# Editing a nanobody against a bacterial antibiotic biosynthesis monooxygenase

A tyrosine on one of the target's strands offers a hydrogen-bonding group in an otherwise largely nonpolar site, which extends over helical residues and a proline-rich loop. The target is a bacterial antibiotic biosynthesis monooxygenase, and the binder is a nanobody. All structures and binding outcomes here were predicted by computation, and none was measured.

Target sequence: MLDDSTIVVIRYTALPDRVEEATAALAELIAIVVREEEDCIGITMHAALDDPAQILLWEEWTSREAYQGPHMQTPHLRAFIDRAAERFAGPPEITFWARTAEAMPE

Starting nanobody: QVQLQESGGGLVQAGGSLRLSCATSTHISNINVMAWFRQAPGKEREFVAVLLNGYDLTDYANSVKNRFTISRDNAKNTVYLQMNSLKPEDTAVYYCAATKRWYLASEAEKYDNWGQGTQVTVSS

This is the structural model for those sequences.
Amino acid sequence: MLDDSTIVVIRYTALPDRVEEATAALAELIAIVVREEEDCIGITMHAALDDPAQILLWEEWTSREAYQGPHMQTPHLRAFIDRAAERFAGPPEITFWARTAEAMPE
Amino acid sequence: QVQLQESGGGLVQAGGSLRLSCATSTHISNINVMAWFRQAPGKEREFVAVLLNGYDLTDYANSVKNRFTISRDNAKNTVYLQMNSLKPEDTAVYYCAATKRWYLASEAEKYDNWGQGTQVTVSS
């Protein structure tokens, strides 16, 4: 039986000469989010194999409303956004998904 | 250069609603912040609403909170201002503004591109 969680897929583009800094800032942010926000179930961060400036976050949240409401009001996210232009080419692309199937070995 | 064109203004009775549209050039992906400002006769241009793309974070002038909503439709390269519970003091020319800067800004000086404006008149 599939749960009712929401998957949030986020794509950032780091500035070409700031990839390491952008990656570190995102890593720091997601650690705080997972630690402090009960509605965040988990986050996986990825770099595109052919372009490390392309960063993908796969996030699982209890609901879309938890992400779009309380999460957006947190001081750690607001602080990250306030300085994001120093490290990223623009705001991220954010999309919302439901898990409809899962297949695992064994 | 981003080009902005407002539409949807008009005459409406107090308590009514209007939706303003701001059509942008086909380059909306190069716009980080969109805002609405307004200017009544004899007054300075004042902030109404702002939207940061991506996160869809918004902010509003106190005088319009809970009555006005800024939103976007990326497929149409359009930003909207839904205005509900209109009052005579909302009468003004409404301007759409845009910038590539990446933060919420309520100061008109922070915006690089402006539309021509659309008149909204609220009668008592």

Numbering runs sequentially along each chain, without an antibody scheme. At the start, the nanobody met the target through Asn32 in CDR1, Tyr55 and Leu57 in CDR2, and Trp102 in CDR3. Every edit was made in the nanobody, and each variant was compared with the parent, meaning the best design up to that point.

## 1. L57F

Leu57, in CDR2, rested against the target's helical residues Met72 and Arg78. With phenylalanine there, the variant ranked far lower, and no reliable binding pose emerged. The starting interface may have been unable to accommodate a larger, stiffer side chain.

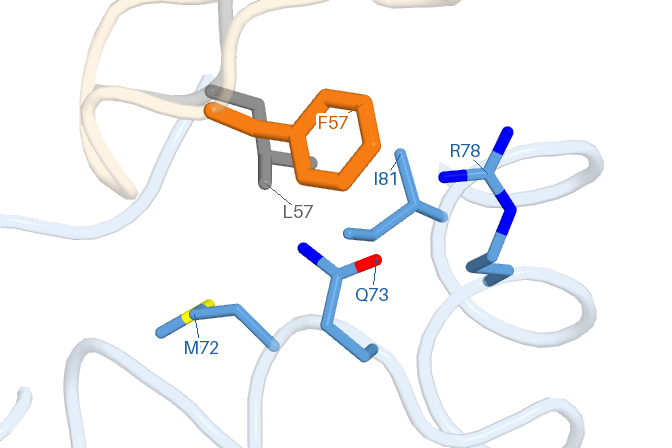
L57F near target Met72, Gln73, Arg78 and Ile81, with the old side chain gray, the new one orange and target residues blue. The close-ups each come from a single predicted structure, whose polar contacts are dashed; the discussion ignores those that don't recur across predictions.

## 2. Y55K

Tyr55 of CDR2 hydrogen-bonded to the target's Tyr12 and lay against Met72, Ile81, Pro92 and Ile94. Lysine was strongly disfavored by the calculation, which found no convincing complex. A flexible, charged chain is probably a poor substitute for a ring in such greasy surroundings.

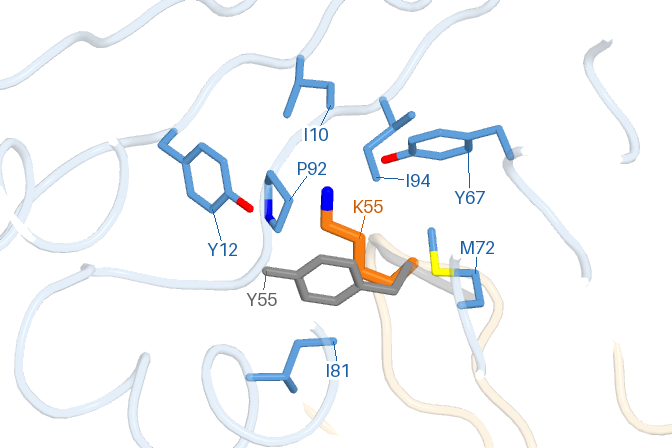
Y55K, overlaid on the parent's pose, near target Tyr12, Met72, Ile81, Pro92 and Ile94.

## 3. L57P

Proline replaced the leucine that touched target Met72 and Arg78. The modelled interface deteriorated sharply, leaving the pose uncertain. Proline has little reach and constrains the backbone, and either property could have disturbed CDR2.

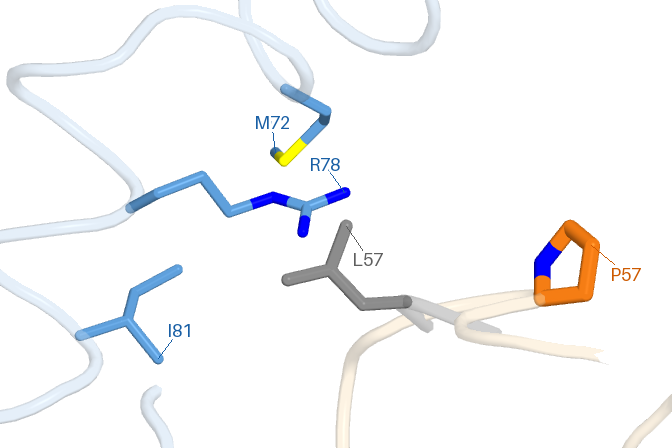
L57P, overlaid on the parent's pose, with target Met72, Arg78 and Ile81.

## 4. L57Y

The same leucine, beside target Met72 and Arg78, became tyrosine. This variant ranked far lower and could not be placed with confidence. As with phenylalanine, a ring apparently did not suit the starting arrangement.

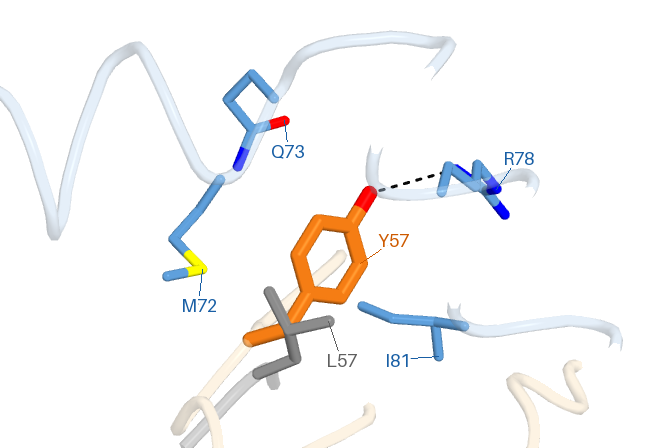
L57Y beside target Met72, Gln73, Arg78 and Ile81.

## 5. N32I/L52I/Y55M

Asn32 touched the target's Pro91, Leu52 in CDR2 grazed Ile81 and Pro91, and Tyr55 held the hydrogen bond to Tyr12. The calculation heavily disfavored changing them together and gave no dependable pose. Losing the ring at position 55 is a plausible cause, but the edits cannot be separated.

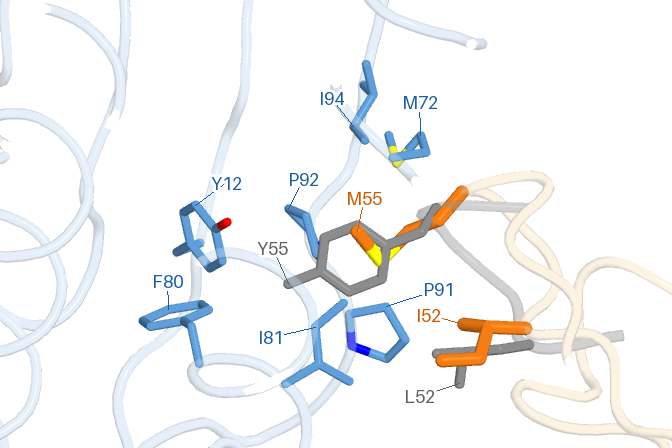
Y55M and L52I near target Tyr12, Met72, Ile81, Pro91, Pro92 and Ile94.

## 6. Y55W

Tryptophan replaced Tyr55, which bonded to target Tyr12 amid Met72, Ile81, Pro92 and Ile94. The modelled interface improved, and this variant became the parent.

Trp55 kept the hydrogen bond and those neighbors while adding packing against Tyr12 itself and Pro91. The indole probably suited the spot because it covers more nonpolar surface and still carries a hydrogen-bond donor.

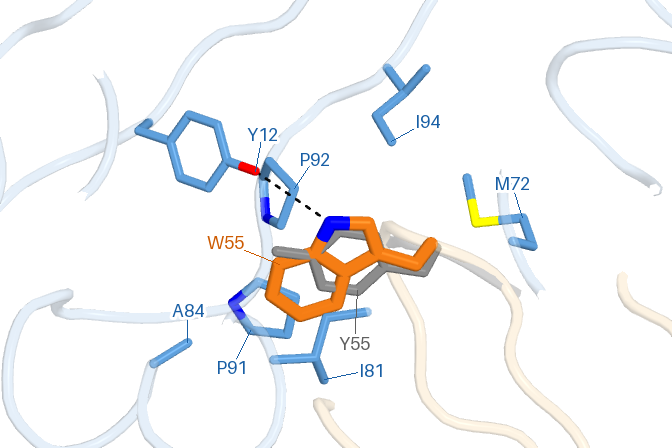
Y55W among target Tyr12, Met72, Ile81, Pro91, Pro92 and Ile94.

## 7. L57F

In the Trp55 parent, Leu57 touched target Ile81 as well as Met72 and Arg78. Phenylalanine ranked lower, so leucine stayed.

This time there was a pose to inspect. Phe57 added target Leu77, the nanobody's Asp59 formed a salt bridge with Arg78, and Trp55 exchanged Pro91 for Phe80. These contacts do not explain the drop.

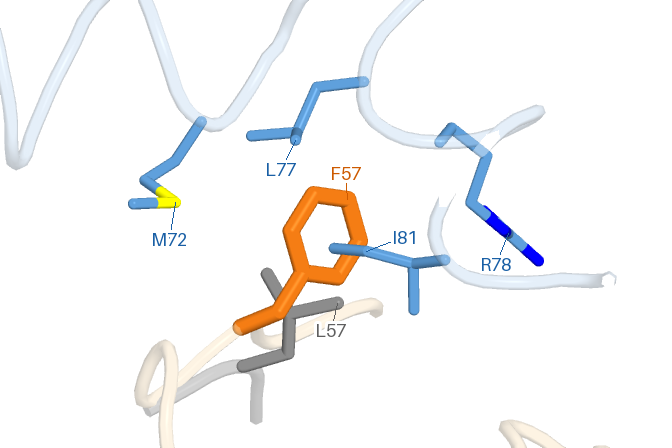
L57F with target Met72, Leu77, Arg78 and Ile81.

## 8. N53T/L57F/A105V

Asn53 in CDR2 brushed target Pro91, Leu57 lay against Met72, Arg78 and Ile81, and Ala105 in CDR3 had no stable contact. The combination was favored by the calculation, and all its edits were carried forward.

Phe57 sat on Arg78 and Ile81, while Thr53 and Val105 made no lasting target contact. The nanobody's Asp59 paired with Arg78, Trp55 reached Ala84 and Tyr103 reached Ala85, although Asn32 and Trp55 both left Pro91. Since L57F alone had ranked lower, one or both companion edits may have adjusted the loops to suit the ring.

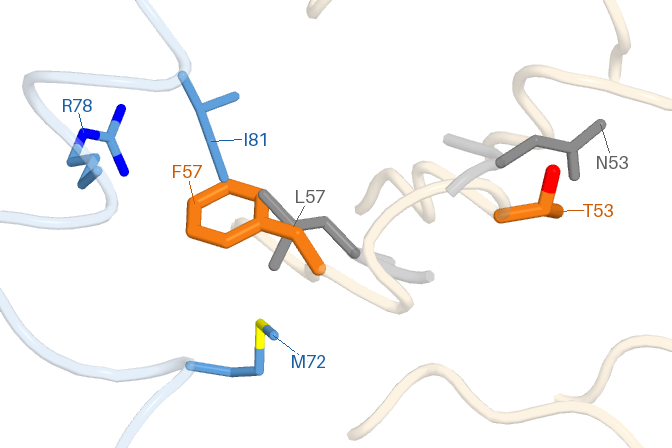
L57F and N53T, with target Met72, Arg78 and Ile81.

## 9. D56G

Asp56, in CDR2, only skimmed the target's Gln68 and Met72. With glycine the ranking was essentially unchanged, and the parent was retained.

Gly56 still brushed Met72, the nanobody's Phe57 gained contact with that methionine, and Thr58 hydrogen-bonded to target Gln73. The aspartate may have contributed little, or the new contacts may have offset its loss.

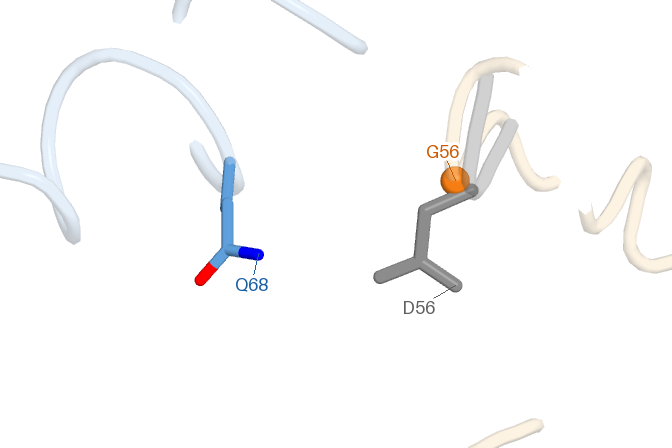
D56G near target Gln68.

## 10. V33A

Val33 in CDR1 made no sustained contact with the target. Trimming it to alanine improved the modelled interface, giving a new parent.

Ala33 also stayed off the target, but Phe57 now met Met72 and Leu104 of CDR3 met Ile81. The effect was presumably indirect, with the smaller side chain letting nearby loops settle against the helical surface.

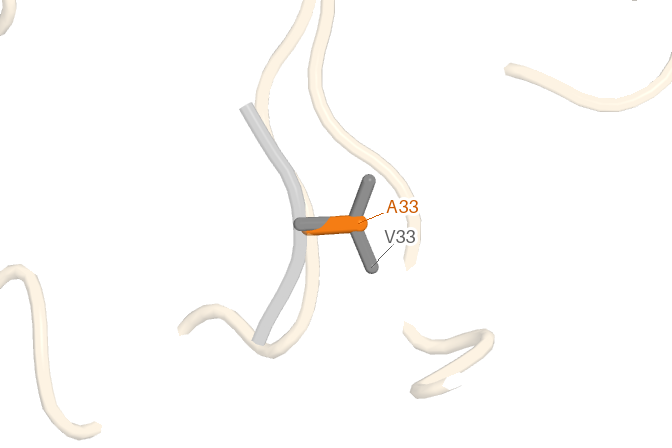
V33A, with no target residue close enough to be drawn.

## 11. Y103D

Tyr103 in CDR3 leaned on the target's Ala85. The aspartate variant ranked lower and was dropped.

Asp103 still touched Ala85, but neighboring Leu104 lost Ile81. The tyrosine ring may have supported this stretch of CDR3, and a carboxylate is likely a poor partner for an alanine methyl group.

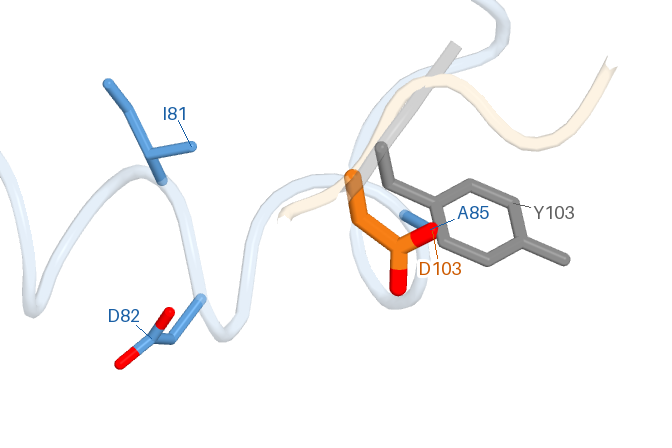
Y103D near target Ile81, Asp82 and Ala85.

## 12. M34L/D56G/E107K

Neither Met34 in CDR1 nor Glu107 in CDR3 touched the target consistently, and Asp56 just grazed Gln68. The calculation disfavored this set.

Leu34 and Lys107 remained out of steady contact, while Gly56 brushed Met72. D56G had been neutral in the previous parent, which casts suspicion on the other edits without identifying a cause.

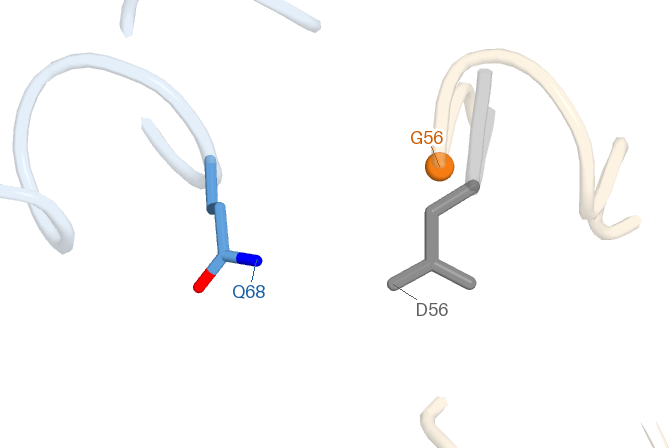
D56G from this variant, beside target Gln68.

## 13. L52H/D56T/F57L

Leu52 and Asp56 lightly touched target Ile81 and Gln68, respectively, while Phe57 covered Met72, Arg78 and Ile81. The variant ranked far below the parent, with no trustworthy pose. Removing the ring or making position 52 more polar could each have hurt, but their effects were not separated.

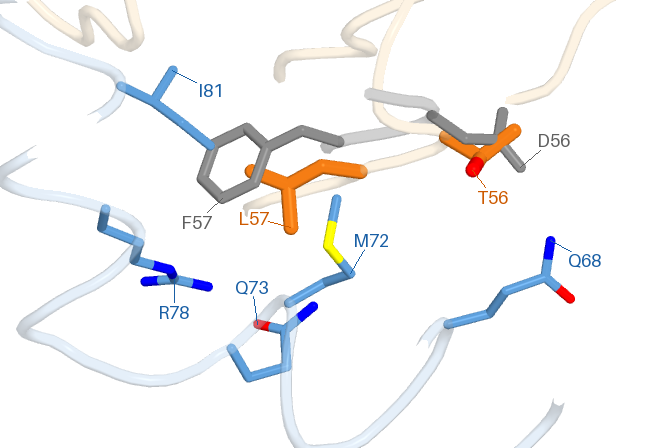
F57L and D56T near target Gln68, Met72, Gln73, Arg78 and Ile81.

## 14. E107K

Glu107, which had no persistent target contact, was changed to lysine on its own. The modelled interface deteriorated greatly.

Lys107 made no steady contact either, so the contacts offer no explanation. The charge reversal may have unsettled CDR3, though it is unclear why the combination in variant 12 suffered less.

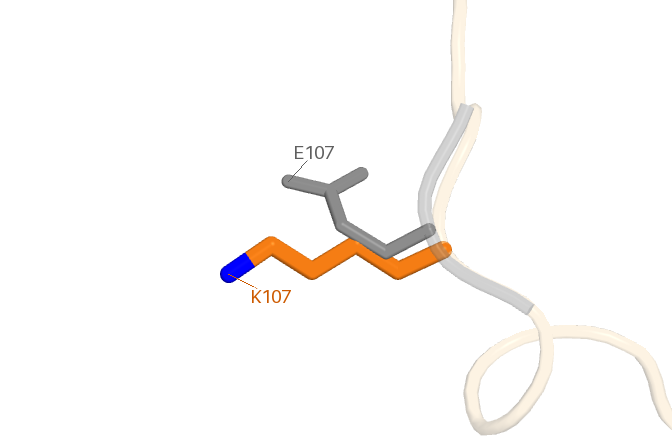
E107K, with no target residue near enough to show.

## 15. F57I

Isoleucine replaced the phenylalanine spanning target Met72, Arg78 and Ile81. It was strongly disfavored by the calculation.

Ile57 kept Met72 and Arg78 but lost Ile81. Trp55 gained Met72 and left Ala84, and Trp102 lost Ala89. In this parent, the shorter, branched side chain probably could not span the same surface, shifting the other contacts.

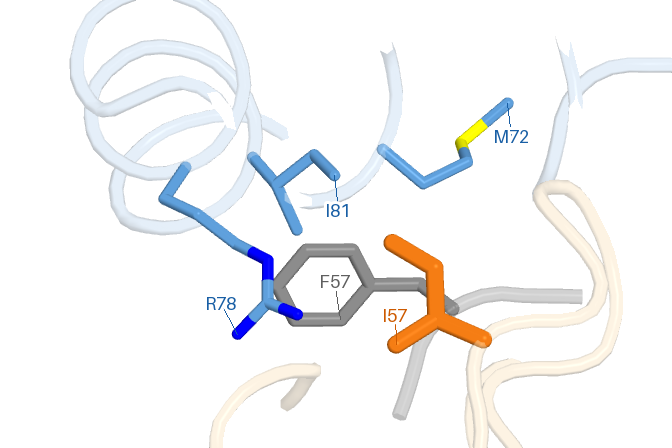
F57I against target Met72, Arg78 and Ile81.

## 16. L52I/W102Q/Y103S

Leu52 grazed target Ile81, Trp102 lay across Ala84, Ala85 and the loop from Phe88 to Pro91, and Tyr103 touched Ala85. This variant ranked far lower and yielded no credible complex. Swapping both CDR3 rings for smaller polar groups likely removed much nonpolar packing, though no single edit can be blamed from this result.

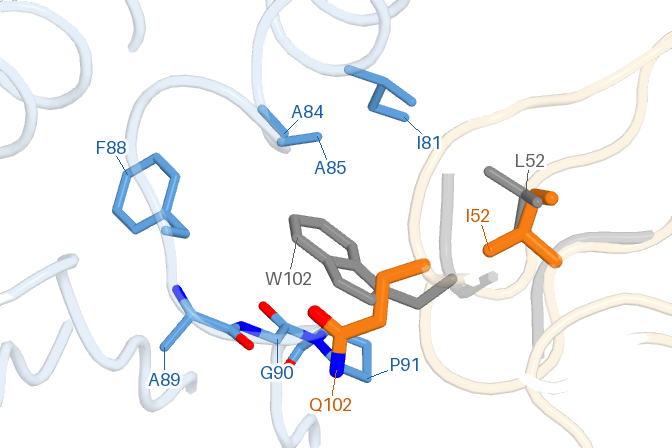
W102Q and L52I, overlaid on the parent's pose, near target Ile81, Ala84, Ala85, Phe88 and Pro91.

## 17. L52Q

Leu52, only marginally in contact with target Ile81, became glutamine. The modelled interface deteriorated severely, and the pose was no longer well defined. So light a contact hardly accounts for that, and the leucine may instead help support the binding loops.

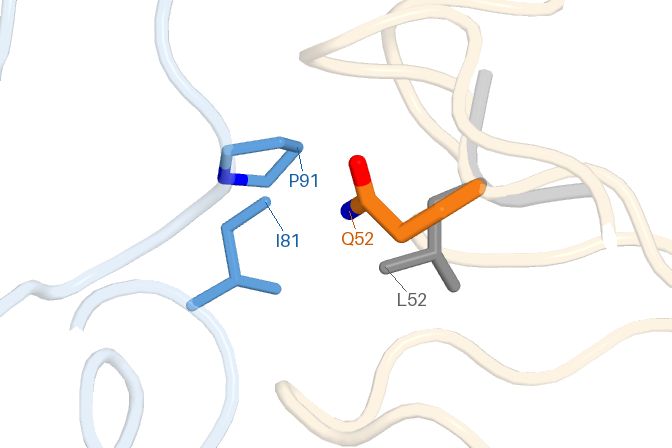
L52Q near target Ile81 and Pro91.

## 18. Y103S

Serine alone replaced Tyr103, the nanobody's contact with target Ala85 beside Trp102. The variant ranked much lower.

Ser103 merely skimmed Ile81 and Ala85. Together with the aspartate result, this suggests that the position benefits from a large ring that small polar side chains cannot replace.

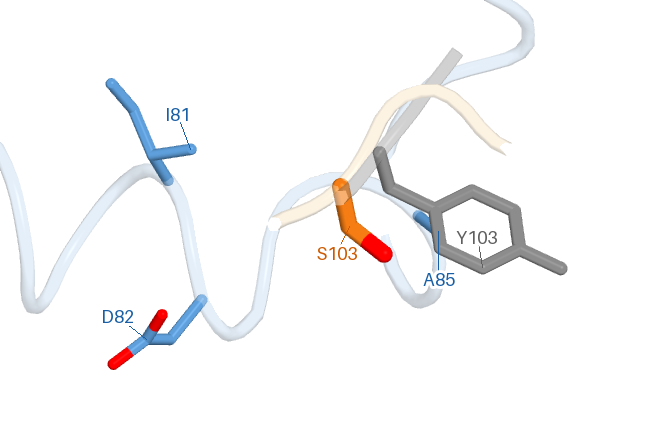
Y103S with target Ile81, Asp82 and Ala85.

## 19. W102Y

Trp102 covered the target's Ala84, Ala85, Phe88, Ala89, Gly90 and Pro91. Tyrosine was heavily disfavored by the calculation, and no reliable pose remained. Alanine and glycine leave an open surface that probably suits the broad indole better than a smaller ring with a hydroxyl.

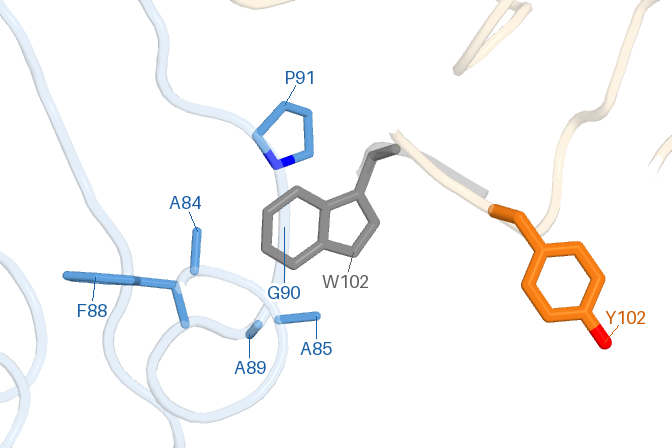
W102Y, overlaid on the parent's pose, with target Ala84, Ala85 and Phe88 through Pro91.

## The best design and what the target wants

Variant 10 was the best overall, carrying V33A/N53T/Y55W/L57F/A105V. It ranked far higher than the starting nanobody, although confidence in its predicted interface was only moderate.

Final nanobody: QVQLQESGGGLVQAGGSLRLSCATSTHISNINAMAWFRQAPGKEREFVAVLLTGWDFTDYANSVKNRFTISRDNAKNTVYLQMNSLKPEDTAVYYCAATKRWYLVSEAEKYDNWGQGTQVTVSS

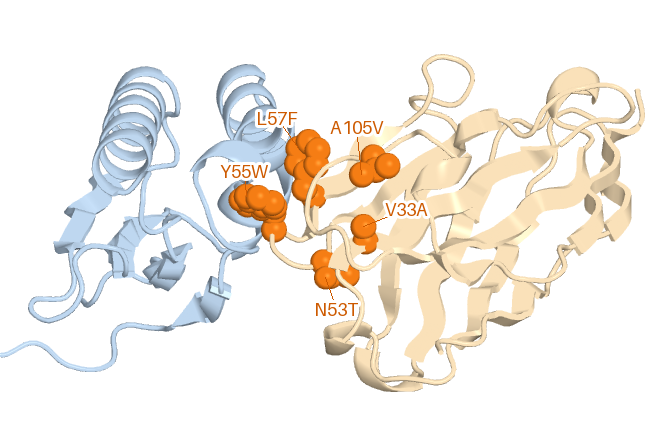
The final complex, with the target pale blue, the nanobody pale orange and side chains that differ from the start as orange spheres.

The predictions favor aromatic side chains over this mostly nonpolar site. Nanobody position 55 did best with tryptophan, which hydrogen-bonded to target Tyr12 and packed against Ile81, Ala84 and Pro92. Position 102 also called for tryptophan, covering Ala84, Ala85 and the Phe88 to Pro91 loop, with Tyr103 on Ala85 and Leu104 on Ile81 alongside. Phenylalanine at 57 spanned Met72, Arg78 and Ile81, but it was favored only once it came with N53T/A105V.

Away from the main contacts, the predictions favor a small alanine at 33 and keeping Leu52 and Glu107. They argue against lysine at 55 or 107, proline or isoleucine at 57, glutamine at 52, a smaller ring at 102, and small polar residues at 103.